The target is the RNA polymerase sigma factor SigW (Sigma-W) from Bacillota.

Target sequence: MNEERIVCELKAGNYTVFKEIVDLFKNRVFGMAYKFTNSYEEAQDLSQEIFLKIYKEIGSFRFESKLSTWIYRISINTCLDWKRKNSKIKILSTSIINDDDETVELDIKDDKPLPDEVFIQSESQREVHELVYGLPDKYKTVIIMYHFNNMSYQDISIALNIPERTVETRLYRARRLLKDELTKLNERGGYKWNAKKS

Starting binder sequence: SLSKEKEAVLETLKEAKKAFAELLKSKDPKEKKKNYKKFKKAYQDFQDSLSKFFPLALLDDDPEAIDLFRKIRNQ

In silico complex, binder last:
Amino acid sequence: MNEERIVCELKAGNYTVFKEIVDLFKNRVFGMAYKFTNSYEEAQDLSQEIFLKIYKEIGSFRFESKLSTWIYRISINTCLDWKRKNSKIKILSTSIINDDDETVELDIKDDKPLPDEVFIQSESQREVHELVYGLPDKYKTVIIMYHFNNMSYQDISIALNIPERTVETRLYRARRLLKDELTKLNERGGYKWNAKKS
Amino acid sequence: SLSKEKEAVLETLKEAKKAFAELLKSKDPKEKKKNYKKFKKAYQDFQDSLSKFFPLALLDDDPEAIDLFRKIRNQ
Repeated sequence: MNEERIVCELKAGNYTVFKEIVDLFKNRVFGMAYKFTNSYEEAQDLSQEIFLKIYKEIGSFRFESKLSTWIYRISINTCLDWKRKNSKIKILSTSIINDDDETVELDIKDDKPLPDEVFIQSESQREVHELVYGLPDKYKTVIIMYHFNNMSYQDISIALNIPERTVETRLYRARRLLKDELTKLNERGGYKWNAKKS
Repeated sequence: SLSKEKEAVLETLKEAKKAFAELLKSKDPKEKKKNYKKFKKAYQDFQDSLSKFFPLALLDDDPEAIDLFRKIRNQ
């Protein structure tokens, strides 16, 4: 991606360039939002909120980080804000209803590729989603950023404003929590994750 | 097995990329709709294979497999 070209075009008001950003990040932003909301409809609305914020702020991007790092910072902070607001039962659901009323079912007929239409379609996908969804937010955040969005320790450090060593420690603890949970599921449910059994 | 699921991830990624390329070449609305459905299916298969691979990588505590998971998603 030519970040300089994209920023210059956006400052000139070329809306077409912003679509390139949406197409590139739409699936990962939706996946991130879904891991916080556990609801397709809420994740879709949260994703729209994230891209609206990116659109409003992209003109101030100064290349002090990778564009992807900057986008994921906005994305994760918006998700965390959503989580905090929804733990108090806020008016966000009313806003979602309005979005549903205005969103008409037009995107299904779009002839463009829509990777963000990848919804949980299998038991395996649901199992991984539930595993990550159940993590405490600080561990969930670094798992999403590192393992799902392929951010480096440095990128995550910049995005979360924490030392790289803290990123590394949180990832280690998060993976151990996940492994412990998987081990329990295997023992209790007769789980099919017995790769070493055969 | 971890090796079997790694192979499945790589194969489904290849098919998803192929289907995406065919979708981008589509010029007729009927062809685009058909190729979109094909791409959607291929991408779902890829996501499913990733979902089977990730837990195995965690259970084996294999740093190389864990790192492969994040790199493949970026493609």

All structures and binding effects here are model predictions, so experiments might show something different.

## Variant 1: Y36R

Y36R is predicted to impair binding severely. Tyr36 sits in helix 2 of the binder and has no steady contact with the target, yet with arginine in its place the model cannot settle on a binding pose. The contacts don't explain this. One possibility is that the aromatic ring supports the binder's own fold in a way that a flexible, charged side chain cannot. The starting design remains the parent, the best design so far and the base for the next mutation.

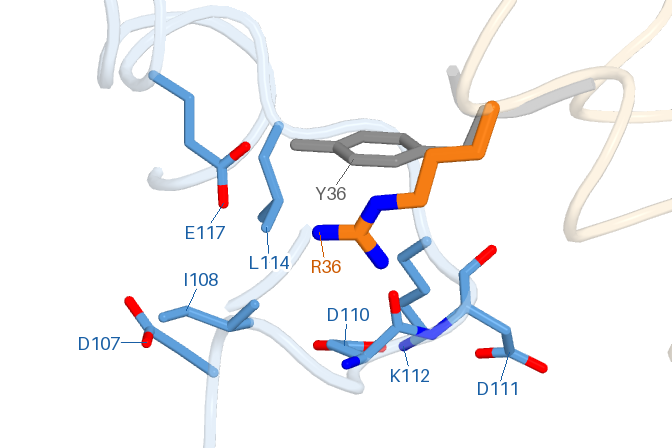
Y36R overlaid on the parent's pose near target Asp110, Asp111, Leu114 and Glu117, with the old side chain in gray, the new one in orange and target residues in blue. Dashes in these pictures mark polar contacts in a single prediction; the discussion ignores those that don't recur across predictions.

## Variant 2: F20Y

With F20Y, predicted binding is essentially unchanged. Neither phenylalanine nor tyrosine at this position in binder helix 1 makes lasting contact with the target. The mutation keeps the ring and adds only a hydroxyl, which apparently finds nothing to gain or disturb. It is not carried forward.

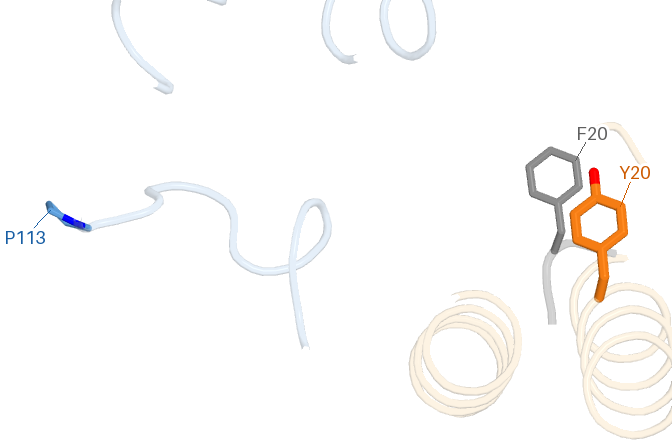
F20Y shown with target Pro113.

## Variant 3: L58D

Predicted binding is sharply reduced by L58D. In the parent, Leu58 in helix 2 packs against the target's Arg175, Leu178 and Leu182, while the aspartate variant has no reliable pose.

An acid next to Arg175 might look attractive, but the rest of this patch is hydrophobic. Aspartate probably gives up the leucine's packing and also pays to pull a charge out of water. Leu58 stays.

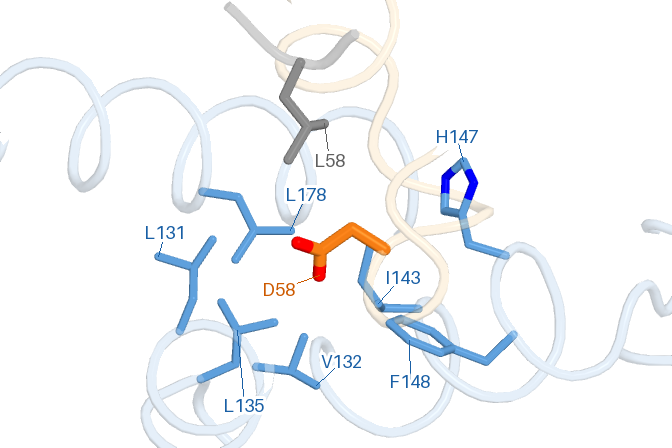
L58D overlaid on the parent's pose, with target residues including Leu131, His147, Phe148 and Leu178.

## Variant 4: L59F and K71Q

Together, L59F and K71Q are predicted to impair binding. Leu59 in helix 2 rests on the target's Leu182 and Trp193, whereas Lys71 in helix 3 makes no consistent contact. The double mutant cannot be placed on the target with confidence.

Position 59 is the likelier cause, since a rigid ring may not fit where a branched leucine does. However, the lysine change also removes a charge, and this variant cannot separate the two effects. Both mutations are dropped.

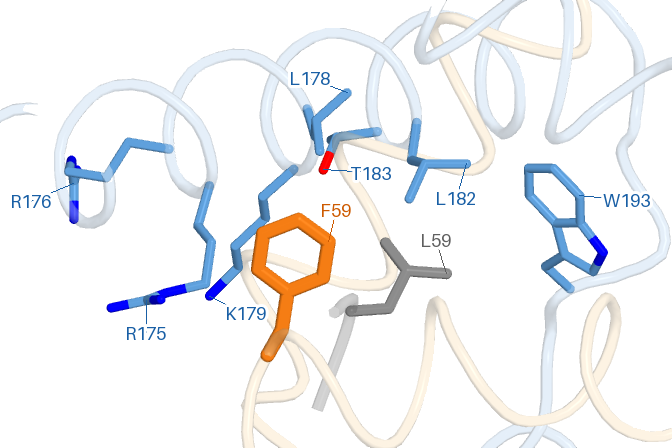
L59F overlaid on the parent's pose, near target Lys179, Leu182, Thr183 and Trp193.

## Variant 5: K40I

K40I is predicted to improve binding. Lys40 in helix 2 has no steady partner on the target, and the new isoleucine only grazes target Glu117.

So faint a contact hardly explains the gain. The neighboring target residue is the hydrophobic Val118, so a compact nonpolar side chain may suit this edge of the interface better than a mobile, charged one. The K40I variant becomes the parent.

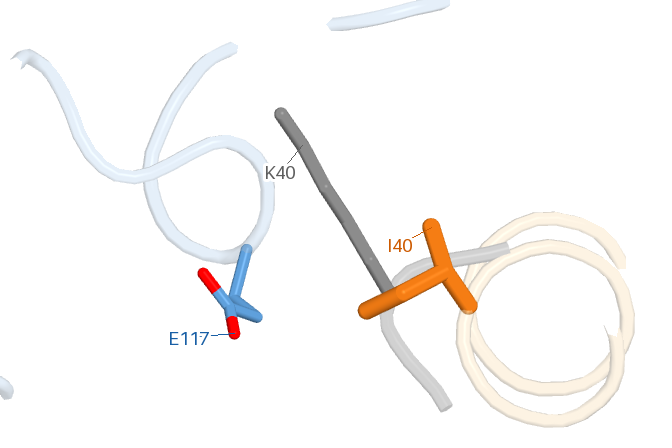
K40I shown with target Glu117.

## Variant 6: P55I and L59P

Combining P55I with L59P greatly reduces predicted binding. Both positions lie in helix 2. In the parent, Pro55 packs against target Val128, Leu182 and Trp193, and Leu59 shares the Leu182 and Trp193 surface. With both replaced, the model finds no convincing pose.

Proline at position 59 removes the leucine's reach and a backbone NH, which could distort this stretch of helix. The beta-branched isoleucine at 55 may contribute too, so neither mutation can take the blame alone. The parent is kept.

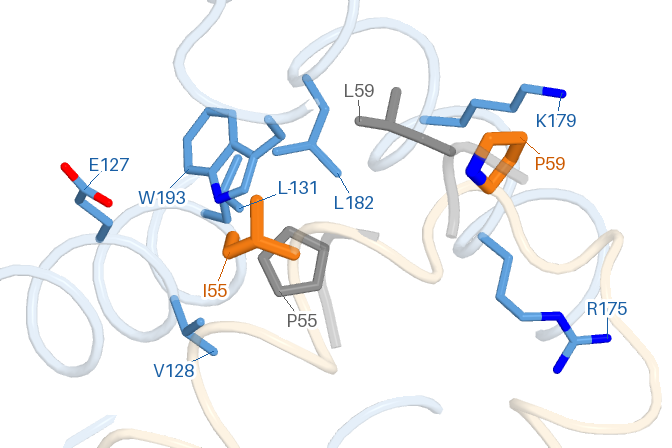
P55I and L59P overlaid on the parent's pose, near target Val128, Lys179, Leu182 and Trp193.

## Variant 7: F54Q

For F54Q, the prediction is a large loss of binding. Phe54 in helix 2 packs against the target's Phe148, and the glutamine variant no longer adopts a well-defined pose.

Aromatic rings fit together well and shield each other from water. A polar amide offers less nonpolar surface and needs hydrogen-bond partners, so it is probably a poor cover for Phe148. Phe54 is retained.

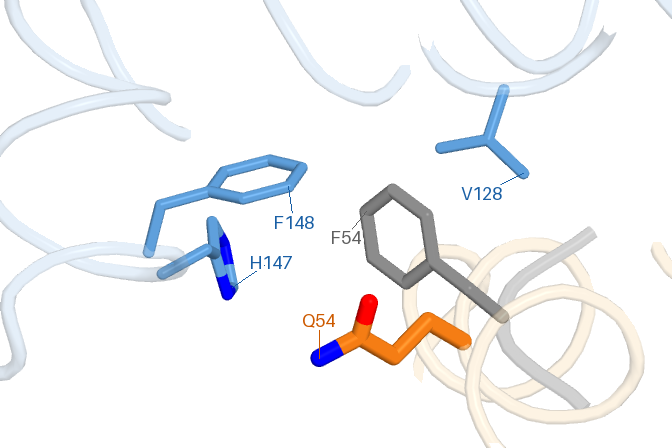
F54Q overlaid on the parent's pose, with target Val128, His147 and Phe148.

## Variant 8: S1L

Predicted binding is reduced with S1L. In the parent, Ser1 at the binder's N-terminus touches Ser198, the last residue of the target. Leucine loses that contact and forms no steady replacement.

Chain ends are usually mobile, so a contact between them is a weak explanation for the drop. At most, the result suggests that a hydrophobic residue has nothing useful to do here. The mutation is discarded.

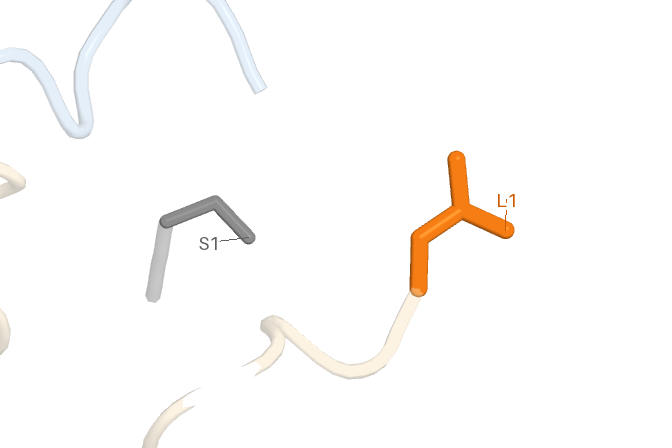
S1L with the parent binder overlaid on the variant's pose, and no target residue close enough to be drawn.

## Variant 9: F54K and D60I

The pair F54K and D60I is predicted to impair binding heavily. In the parent's helix 2, Phe54 lies against target Phe148 and Asp60 against target Ala195. Once both are mutated, the binder's placement becomes uncertain.

The result agrees with F54Q, and putting a charge against Phe148 could well be enough to cause it. D60I is not tested alone, so its share is unknown. Neither change is kept.

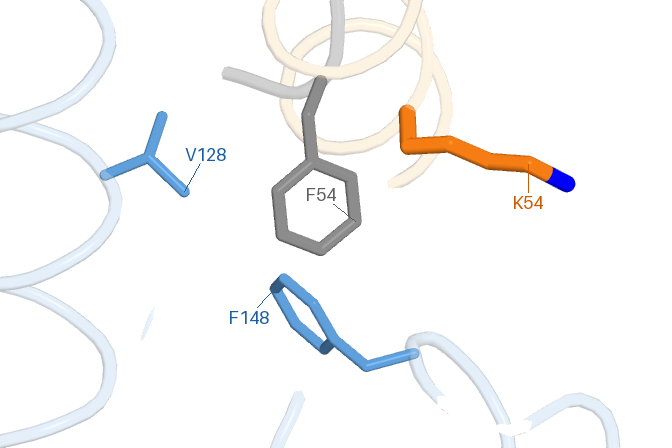
F54K overlaid on the parent's pose, beside target Val128 and Phe148.

## Variant 10: L59A

On its own, L59A reduces predicted binding. Trimming the leucine to a methyl group removes the atoms that reach target Leu182 and Trp193, and the resulting model has no dependable pose.

Alanine is very comfortable in helices, so lost packing is a more likely cause than a damaged backbone. Along with the phenylalanine and proline variants, each of which carries a second mutation, this suggests that position 59 needs a side chain of about leucine's size and shape. Leu59 stays.

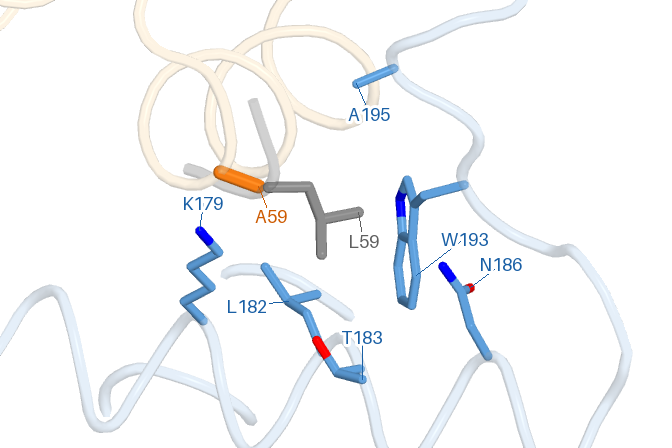
L59A overlaid on the parent's pose, near target Lys179, Leu182, Asn186 and Trp193.

## Variant 11: I66F

I66F is predicted to improve binding substantially. Ile66 in helix 3 packs against the target's His147 and Arg175, and phenylalanine keeps the same partners.

The gain therefore seems to come from a better fit. A flat aromatic ring can stack with a histidine and form a cation–π interaction with an arginine, neither of which isoleucine can do, though the contacts alone don't establish that geometry. This variant, carrying K40I and I66F, is the new parent.

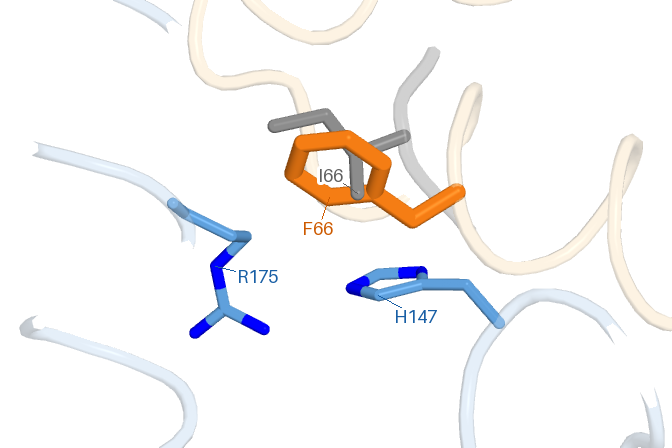
I66F shown with target His147 and Arg175.

## Variant 12: S51I

S51I leaves predicted binding about where it is. Ser51 in helix 2 sits against target Ser124 and Gln125, and isoleucine holds on to these while also reaching Val128. Elsewhere, binder Lys52 now packs on target Trp193, and binder Asn74 forms a hydrogen bond to the backbone of target Phe148.

The extra contacts bring no net benefit. The site evidently has room for a larger residue, but bulk beside a polar serine and glutamine may cost as much as it earns. The parent is unchanged.

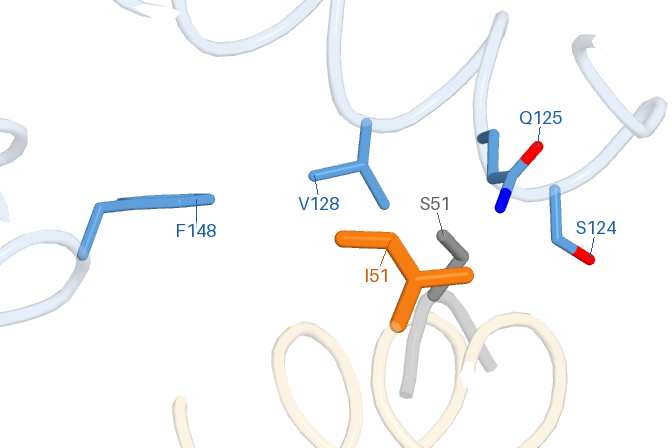
S51I shown with target Ser124, Gln125, Val128 and Phe148.

## Variant 13: S51A and R73V

With S51A and R73V together, predicted binding is improved. Ala51 keeps the serine's packing against target Ser124 and Gln125. In helix 3, the parent's Arg73 packs on target Phe148, hydrogen-bonds to that residue's backbone, and uses its own backbone to bond with target Arg28. It also brings its positive charge close to that of Arg28. Val73 gives up those hydrogen bonds and the charge, but still packs on Phe148.

Other contacts appear as well. Binder Ile40 packs on target Val118, while binder Arg70 and Asn74 hydrogen-bond to the backbones of target Met151 and Phe148, respectively.

Relief of charge repulsion is a plausible reason for the gain, and alanine may also stabilize helix 2. Neither mutation is tested alone, so the credit belongs to the pair. Both are carried into the new parent.

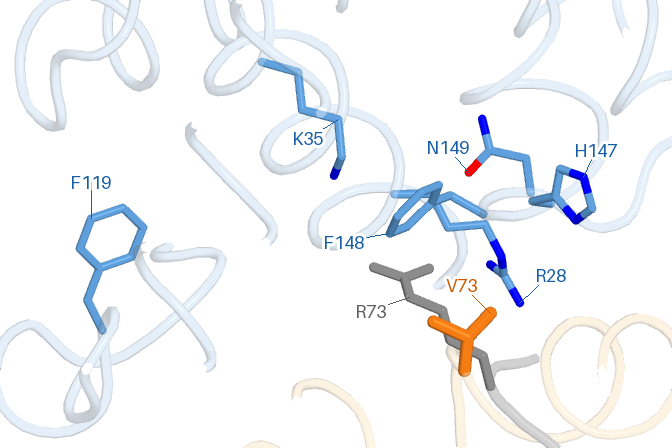
R73V shown with target residues including Arg28, His147, Phe148 and Asn149.

## Variant 14: P55L

Predicted binding shows no real change with P55L. In the parent, Pro55 packs against target Val128 and Leu182, and leucine extends this to Ser124, Glu127 and Trp193. Binder Phe54 also picks up target Val128. In exchange, binder Leu58 loses its contact with target Arg175, and binder Asn74 trades its hydrogen bond to the Phe148 backbone for packing on target Asn150.

The larger side chain appears to shift the interface, with gains and losses roughly canceling. Proline is thus not essential here, but the mutation is not adopted.

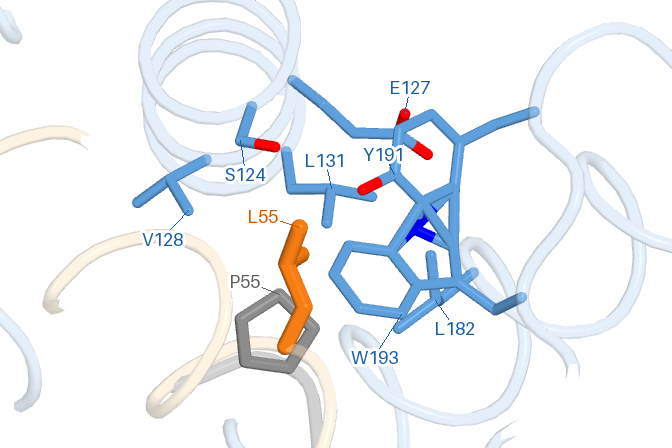
P55L shown with target residues including Ser124, Glu127, Val128, Leu182 and Trp193.

## Variant 15: S3E

S3E has no appreciable effect on predicted binding. Position 3, near the start of helix 1, makes no steady target contact as either serine or glutamate. The added charge probably just faces solvent, and the parent is kept.

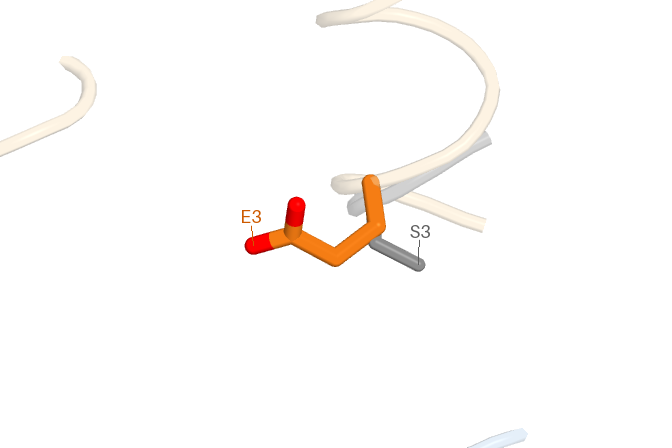
S3E, with no target residue close enough to be drawn.

## The final design and what the target favors

The best design overall is variant 13, which carries K40I, S51A, I66F and R73V. Its predicted binding is much better than that of the starting design, and its interface is modeled with confidence.

Final binder sequence: SLSKEKEAVLETLKEAKKAFAELLKSKDPKEKKKNYKKFIKAYQDFQDSLAKFFPLALLDDDPEAFDLFRKIVNQ

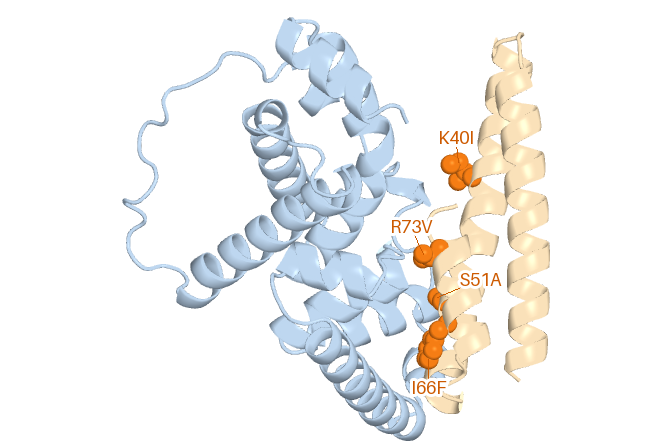
The whole final complex, with the target in pale blue, the binder in pale orange and the side chains that differ from the start as orange spheres.

The predictions favor a hydrophobic, largely aromatic face built from binder helices 2 and 3. Phe54 and Phe69 cover the target's His147 and Phe148, and an aromatic ring at position 66 suits His147 and Arg175 much better than isoleucine. Leucines at 58 and 59 serve the target surface around Leu178 and Leu182, with either proline or leucine at 55 against Val128.

Toward the edges, the models favor isoleucine at 40 beside target Val118 and, as a pair, alanine at 51 and valine at 73. Binder Tyr43 packs on target Leu114 and Val118. Hydrogen bonds come from binder Gln44 to the Glu117 backbone, Asp48 to Ser122, Arg70 to Tyr146, Asn150 and Met151, and Asn74 to the Phe148 backbone. These residues and Phe69 are never mutated, so their importance is inferred from contacts alone.

The predictions argue against polar or charged residues at 54 and 58, against shrinking Leu59, and probably against a positive charge at 73 beside target Arg28. They also disfavor Y36R and S1L, for reasons the contacts leave unclear. Extra bulk at 51 or 55 adds contacts without improving predicted binding, so the models favor side chains matched to each patch of the target over ones that simply touch more of it.